# Side-chain changes in an antibody Fv against a Paenibacillus YdeI/OmpD-associated protein

The starting design was a 223-residue antibody Fv directed at a Paenibacillus bacteriocin-protection protein of the YdeI or OmpD-associated family, possibly a single domain of it. All structures and binding effects were predicted by computation, and none was measured.

Target: MDYDSFKIDSVIEQRLQEERQVYENFLAFPVLYKRVRIDTIQSNKNQLEVFKSRLDKFIINTKENKMYGQWHDHGRLLDYQ

Starting design: VH: QVQLQQSGAELVRPGTSVKISCKASGYTFTSNSMGWVKQRPGHGLEWIGDINPENGNTNYNEKFKGKATLTADTSSSTAYMQLSSLTSEDSAVYFCATVLGSDTYWGQGTTLTVSS VL: DIQMTQSSSSFSVSLGDRTTITCKASEDIRKYLAWFQQKPGNAPRLLISGASTLETGVPSRFSGSGSGKDYTLSITSLQTEDVATYYCQQYADSPPTFGGGTKLEIK

The predicted pose of the binder on its target:
Amino acid sequence: MDYDSFKIDSVIEQRLQEERQVYENFLAFPVLYKRVRIDTIQSNKNQLEVFKSRLDKFIINTKENKMYGQWHDHGRLLDYQ
Amino acid sequence: QVQLQQSGAELVRPGTSVKISCKASGYTFTSNSMGWVKQRPGHGLEWIGDINPENGNTNYNEKFKGKATLTADTSSSTAYMQLSSLTSEDSAVYFCATVLGSDTYWGQGTTLTVSS
Amino acid sequence: DIQMTQSSSSFSVSLGDRTTITCKASEDIRKYLAWFQQKPGNAPRLLISGASTLETGVPSRFSGSGSGKDYTLSITSLQTEDVATYYCQQYADSPPTFGGGTKLEIK
């Protein structure tokens, strides 16, 4: 995963911006966490039910200011340049 | 050194509850979430959930909602897992684990035996 | 939930041989995969993350590869200390899920 070439799918970006609380929390999360979560969501955009389910989960947790599922990134959330 | 010390083995009757502890040392307890894993003989590993000790936020595997309750006591640097309404299916080794830097640290395991 | 399948539950292998352990995900996990080693009586030990990144202190005879749904762990010169059960785990989505494990034995 090349961090400089990473692009967020427009549907995801739109959902993140629909609610101020979600967007503000999203902006405050560590960059690597956000990239990993979004990568695992948008890689499944041709599997509509999986895409929707994962995006909904991400939005709900982001609204609650809660990170999930990525404490296993083996320290990458703490070690980015 | 980072160490996770779990409470000792438990032998309990069906229908009761048990509380397993995981005492952390060698790092700042509130800086990392604590995860819990179940291992039954021949069944591999199942993630139960995790807790963020700083704010008490939890994530649960749906399979363990209602079975497991995760708490943390920051004053003693100890995470707890309570298992309720015990059955023989709950007999297993239970591990606490945390990710610190690029490595994963595990407790030594707590054996739970549920027997009539 | 993402299902992780390790098709072989055990292998008997001679010292010094090469062996491979396979792991298949029910969907593309984009290399968000870890390998763990567990010796009898011990907690699991992380060997590999990101499908191929060797963790500090893990002998170089271990390697990982794969992409999409299909991943492998290789041991190029089996030692007695490698007798263990090996688990894959995906961390692409929550809950993280493990394969059923593959036990290596010395014949």

Numbering is sequential along each chain. Binder residues are marked HC (heavy chain) or LC (light chain), and unmarked residues belong to the target.

The light chain lay against a helical surface, with LC Arg30 and LC Tyr32 at Asp39, LC Glu27 at Arg54, and LC Asp93 at Arg54 and Lys57. A neighboring target loop, running from Lys66 to His74, met HC Thr58, HC Asn59, LC Ser94, LC Tyr91 and LC Ser49. Each round modified the incumbent, the best design up to that point, and was compared with it.

## Round 1: HC Gly101Leu/HC Ser102Asp/LC Pro96Gly

HC Gly101Leu/HC Ser102Asp/LC Pro96Gly likely made a poorer binder than the incumbent. HC Ser102 had grazed His74, and the other two had no steady contacts. The variant could not be placed reliably on the target. Altered CDR3 loop shapes may have been responsible, but no change could be singled out.

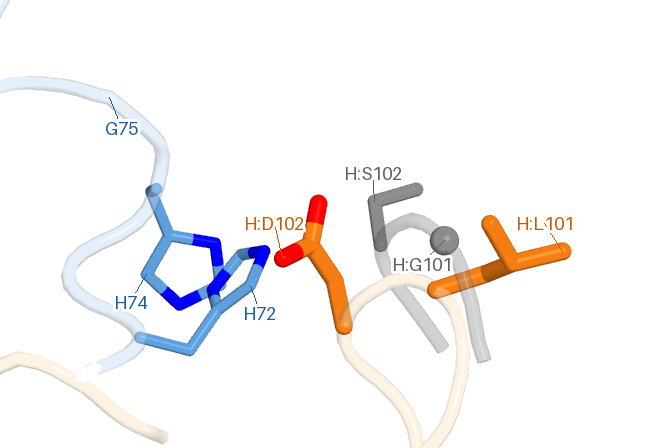
HC Gly101Leu and HC Ser102Asp near His72, His74 and Gly75, with old side chains gray, new ones orange and target residues blue. Here and below, any dashes link polar atoms that lie close in one sampled model; the description keeps to bonds found in a majority of the models.

## Round 2: LC Asp93Tyr

For LC Asp93Tyr, the predicted binding verdict was unfavorable. The CDR-L3 aspartate had formed salt bridges with Arg54 and Lys57, and the variant's placement was uncertain. A bulky, neutral ring probably could not replace a carboxylate between these positive charges.

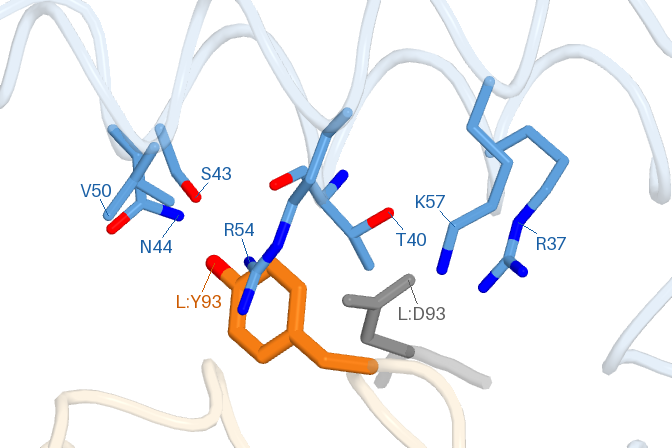
LC Asp93Tyr overlaid on the earlier pose, near Arg37, Arg54 and Lys57.

## Round 3: HC Asn59Trp

The HC Asn59Trp change was predicted to compromise affinity. The CDR-H2 asparagine had rested against Tyr68, whereas tryptophan yielded no dependable binding geometry. The indole may have been too large for this site.

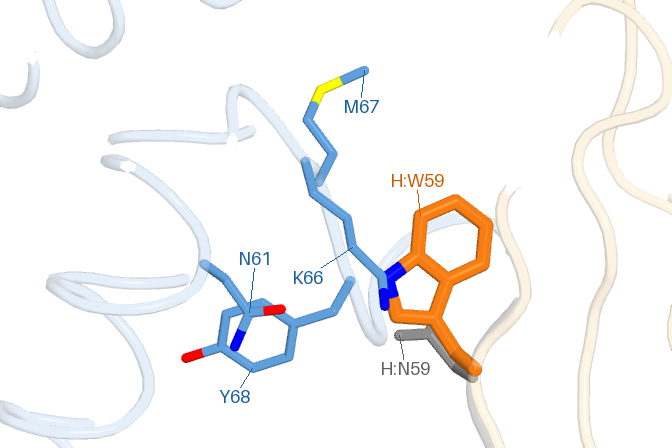
HC Asn59Trp overlaid on the earlier pose, near Lys66, Met67 and Tyr68.

## Round 4: LC Arg30Gln/Gly50Ala/Ala92Ser

Modeling suggested that, upon LC Arg30Gln/Gly50Ala/Ala92Ser, the binder gained a great deal of affinity, and this variant became the incumbent. LC Gln30 kept the arginine's contact with Ser43 but gave up its salt bridge to Asp39. LC Ser92 hydrogen-bonded to Arg54, replacing the alanine's backbone bond to Arg37. Neither residue at LC 50 made steady contact.

Elsewhere, LC Tyr91 gained a hydrogen bond to the His72 backbone, and LC Ser49 lost its packing against His74. Removing a positive charge near the target's arginines may have helped, although the contributions could not be separated.

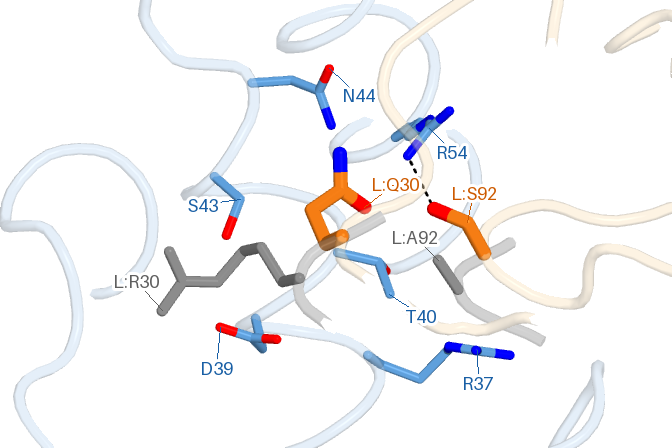
LC Arg30Gln and LC Ala92Ser with Arg37, Asp39, Ser43 and Arg54.

## Round 5: HC Asn52Asp/LC Asp28His/LC Tyr91Gly

Introducing HC Asn52Asp/LC Asp28His/LC Tyr91Gly left predicted affinity about unchanged, and the incumbent stayed. HC Asp52 came to brush Met67, while LC 28 remained peripheral. LC Gly91 lost the tyrosine's packing against Gln70 and His72, along with its hydrogen bond. Either that ring was dispensable or the other changes compensated.

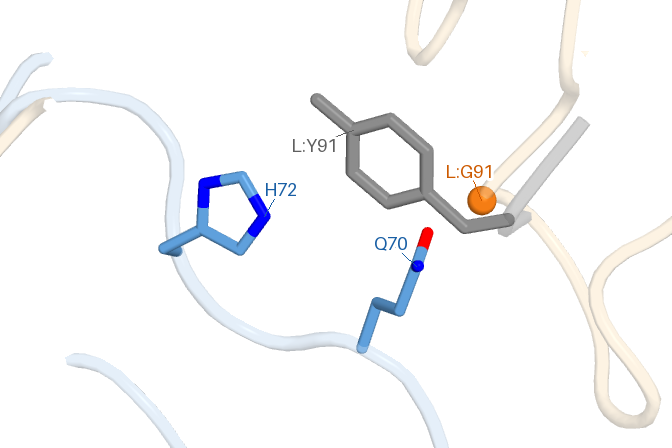
LC Tyr91Gly beside Gln70 and His72.

## Round 6: LC Tyr32Leu

Computationally, the binder carrying LC Tyr32Leu bound less well than the incumbent. The CDR-L1 tyrosine had lain against Val36, Asp39 and Thr40 and hydrogen-bonded to Asp39 and Arg76. Leucine only skimmed Val36, Thr40 and Asp73, and the bond from LC Tyr91 to His72 disappeared. Hydrophobicity alone seemed insufficient without the ring's reach and hydroxyl.

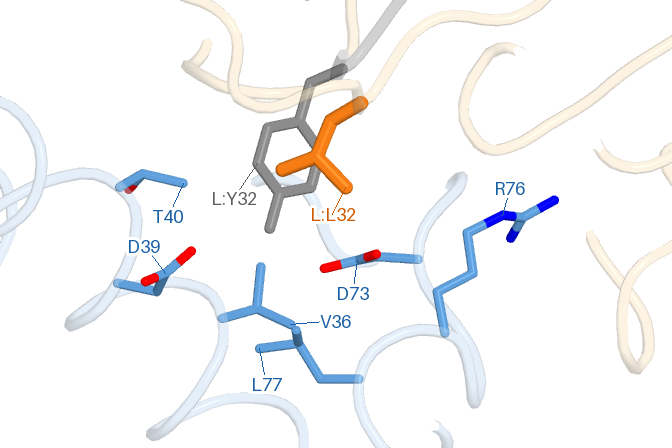
LC Tyr32Leu among Val36, Asp39, Thr40 and Arg76.

## Round 7: LC Glu55Gln

LC Glu55Gln likely gave a weaker binder than the incumbent. The CDR-L2 glutamate had hydrogen-bonded to His74, which glutamine scarcely reached. Renewed packing of LC Ser49 against His74 did not make up the difference. Since the two side chains are similar in size, the carboxylate was probably the better partner for the imidazole.

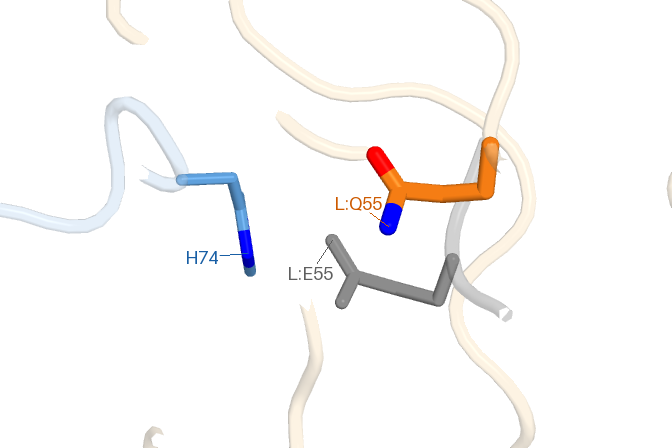
LC Glu55Gln beside His74.

## Round 8: LC Tyr32Glu

The computed verdict on LC Tyr32Glu was strongly unfavorable. No reliable complex emerged. Glutamate lacked the ring that had covered Val36 and Thr40, and its charge may also have been repelled by Asp39.

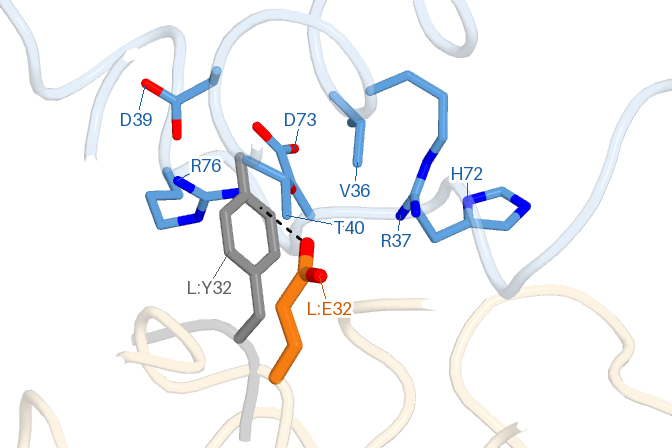
LC Tyr32Glu near Val36, Asp39, Thr40 and Arg76.

## Round 9: HC Asp103Thr

The HC Asp103Thr change was predicted to spare affinity, and it was not adopted. Neither side chain at this CDR-H3 position made steady contact with the target, consistent with the neutral result.

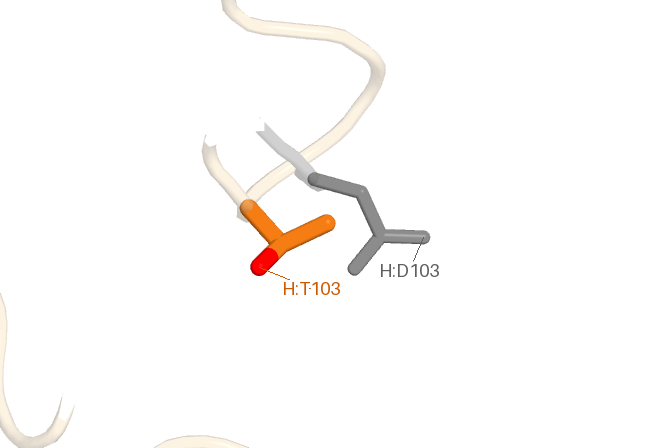
HC Asp103Thr, with no target residue close enough to be drawn.

## Round 10: HC Thr58Trp/LC Tyr32Met/LC Ser94Trp

Modeling suggested that, with HC Thr58Trp/LC Tyr32Met/LC Ser94Trp, the binder lost much of its affinity. HC Thr58 and LC Ser94 had made backbone hydrogen bonds to Lys66 and Lys57, respectively, and the serine had also touched Tyr68. The variant's position was poorly defined. Crowding by the tryptophans and loss of the LC Tyr32 contacts were both plausible causes.

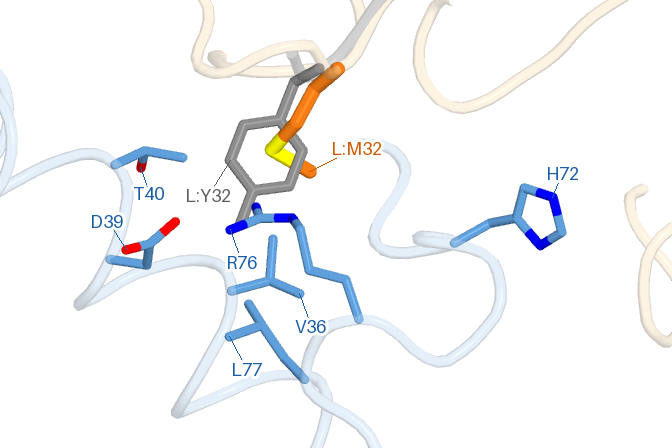
LC Tyr32Met near Val36, Asp39, Thr40 and Arg76.

## Round 11: LC Tyr32Gly

Introducing LC Tyr32Gly sharply decreased predicted affinity and left the binding mode unresolved. Glycine offered nothing to replace the tyrosine's packing or hydrogen bonds. The milder loss with leucine suggested that partly filling this site preserved some of the fit.

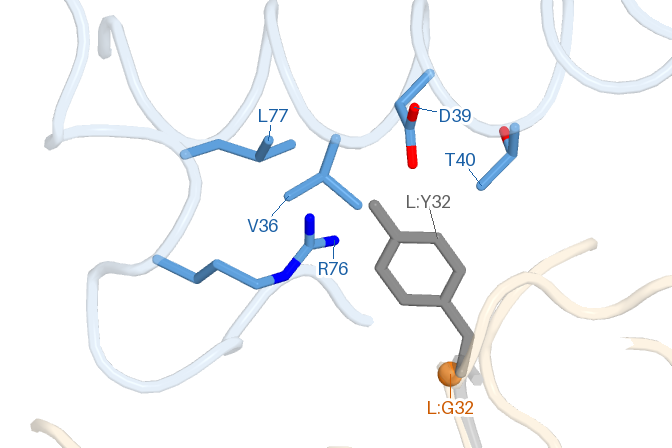
LC Tyr32Gly overlaid on the earlier pose, near Val36, Asp39, Thr40 and Arg76.

## Round 12: LC Tyr32His/Ser49Thr/Ser92Lys

Computationally, the binder carrying LC Tyr32His/Ser49Thr/Ser92Lys compared very unfavorably with the incumbent. The framework residue LC Ser49 had hydrogen-bonded to His74, and LC Ser92 to Arg54, but the variant could not be positioned with confidence. Histidine may have been too short to bridge Asp39 and Arg76, and lysine may have repelled Arg54. Neither effect was isolated.

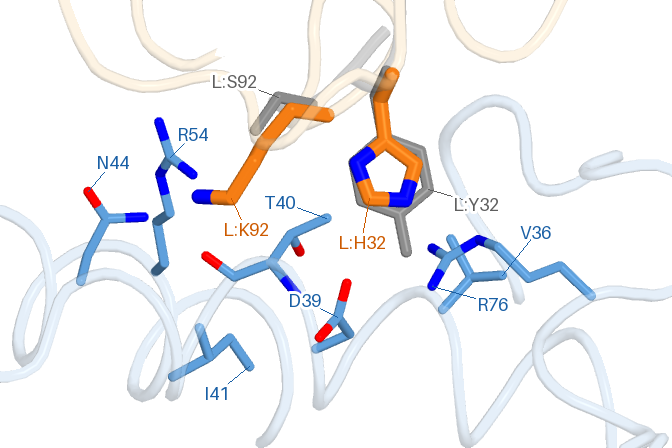
LC Tyr32His and LC Ser92Lys overlaid on the earlier pose, near Asp39, Thr40, Arg54 and Arg76.

## Round 13: LC Ser94Gly

LC Ser94Gly was likely on par with the incumbent in binding, and the serine stayed. Glycine preserved the backbone hydrogen bond to Lys57 but lost contact with Tyr68, and HC Asn57 stopped packing against Lys66. New hydrogen bonds from LC Gln89 to Gln70 and from the LC Ser92 backbone to Thr40 may have offset these losses. The position appeared to act mainly through its backbone.

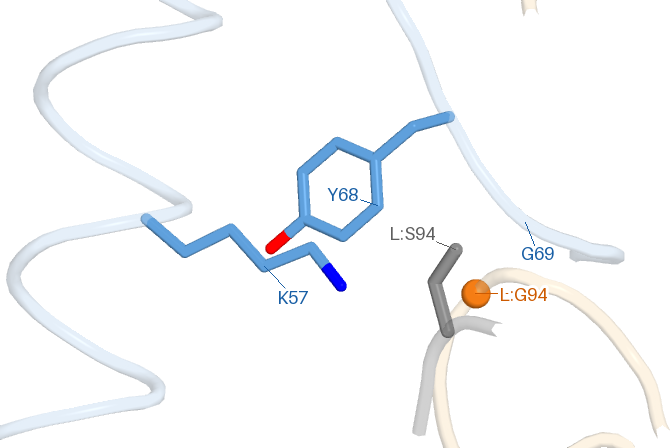
LC Ser94Gly with Lys57, Tyr68 and Gly69.

## Round 14: LC Lys31Arg

For LC Lys31Arg, the predicted binding verdict was favorable, and the variant became the incumbent. Neither residue at this CDR-L1 position steadily touched the target, so the contacts did not explain the gain.

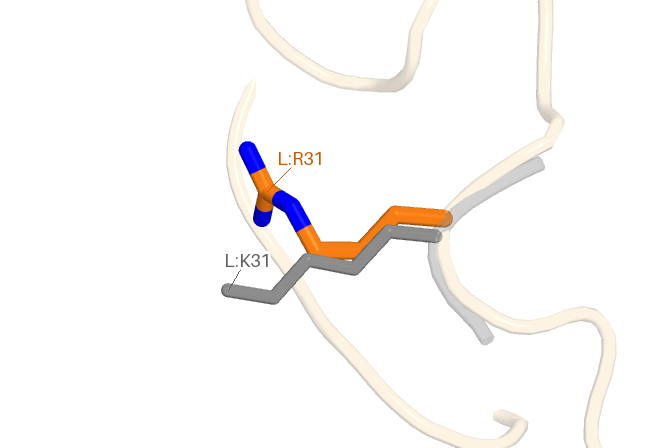
LC Lys31Arg, with no target residue within drawing range.

## Round 15: HC Asp103Thr

Now combined with LC Arg31, HC Asp103Thr was predicted to compromise affinity. The position again made no steady contact. HC Ser102 settled against His74, but LC Glu55 lost its hydrogen bond to that histidine and LC Ser94 lost its packing with Tyr68. Given the neutral result in round 9, any effect was probably indirect and dependent on the surrounding sequence.

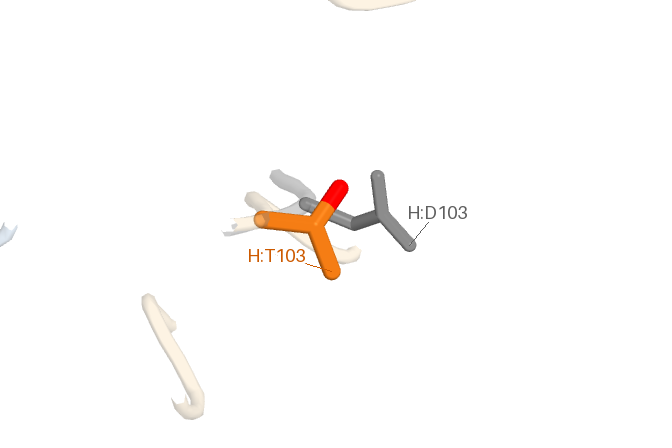
HC Asp103Thr, with no target residue near enough to appear.

## Round 16: LC Ser92Val

Modeling suggested that, upon LC Ser92Val, the binder gained affinity, and this variant became the incumbent. Valine exchanged the serine's hydrogen bond to Arg54 for packing against Thr40. LC Gln30 acquired hydrogen bonds to Asn44 and the Asp39 backbone, and HC Ser102 met His74, although LC Ser94 lost contact with Tyr68. The compact, branched side chain may have fitted the helix face more closely and helped seat CDR-L1.

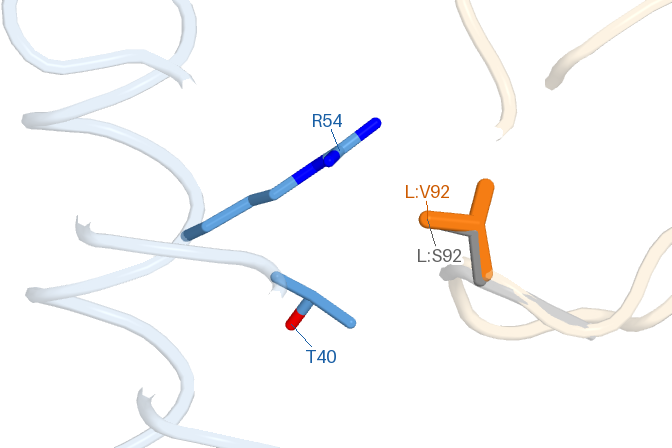
LC Ser92Val with Thr40 and Arg54.

## Round 17: HC Gly101Asp/LC Asp28Glu/LC Tyr91Trp

Introducing HC Gly101Asp/LC Asp28Glu/LC Tyr91Trp left computed affinity essentially unchanged, and the incumbent was retained. LC Trp91 kept the tyrosine's contact with Gln70 and extended to Trp71 and Asp73, while LC Gln30 gained a hydrogen bond to Asp39. HC Asp101 lost the glycine's faint contact with His72, and LC 28 still only grazed Arg54. The added contacts brought no net benefit in this combination.

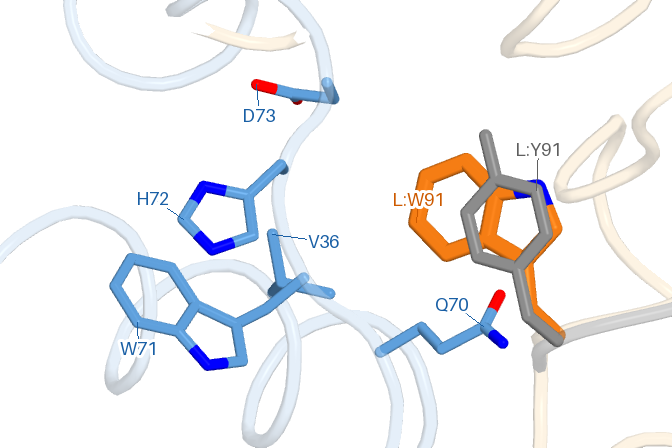
LC Tyr91Trp with Gln70, Trp71, His72 and Asp73.

## The final design and the target's preferences

The best design came from round 16 and differed from the start by LC Arg30Gln/Lys31Arg/Gly50Ala/Ala92Val. It was predicted to bind far better than the starting design, with a confidently modeled interface.

Final design: VH: QVQLQQSGAELVRPGTSVKISCKASGYTFTSNSMGWVKQRPGHGLEWIGDINPENGNTNYNEKFKGKATLTADTSSSTAYMQLSSLTSEDSAVYFCATVLGSDTYWGQGTTLTVSS VL: DIQMTQSSSSFSVSLGDRTTITCKASEDIQRYLAWFQQKPGNAPRLLISAASTLETGVPSRFSGSGSGKDYTLSITSLQTEDVATYYCQQYVDSPPTFGGGTKLEIK

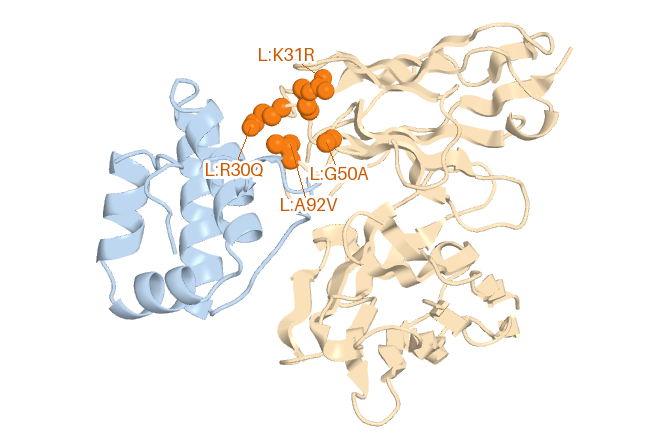
The final complex, with the target pale blue, the binder pale orange and side chains that differ from the start as orange spheres.

On the helical surface, the predictions favored tyrosine at LC 32, covering Val36 and Thr40 while hydrogen-bonding to Asp39 and Arg76. Beside it, they favored a compact hydrophobic valine at LC 92 against Thr40. The best design also held a neutral, polar glutamine at LC 30, bonded to Ser43, Asn44, Arg54 and the Asp39 backbone, although that change was never tested alone. Carboxylates suited the target's basic residues, with LC Asp93 at Arg54 and Lys57, LC Glu55 at His74, and the untested LC Glu27 at Arg54.

Along the target loop, the models favored modest side chains, with HC Asn57, Thr58 and Asn59 lining the stretch from Asn65 to Tyr68. LC 94 bonded to Lys57 through its backbone and tolerated glycine, while very different sizes at LC 91 appeared in variants with unchanged predicted affinity. Arginine at LC 31 was preferred for reasons the contacts did not reveal. The predictions argued against replacing LC Tyr32, removing the charge from LC Asp93 or LC Glu55, and placing a bulky ring at HC 59.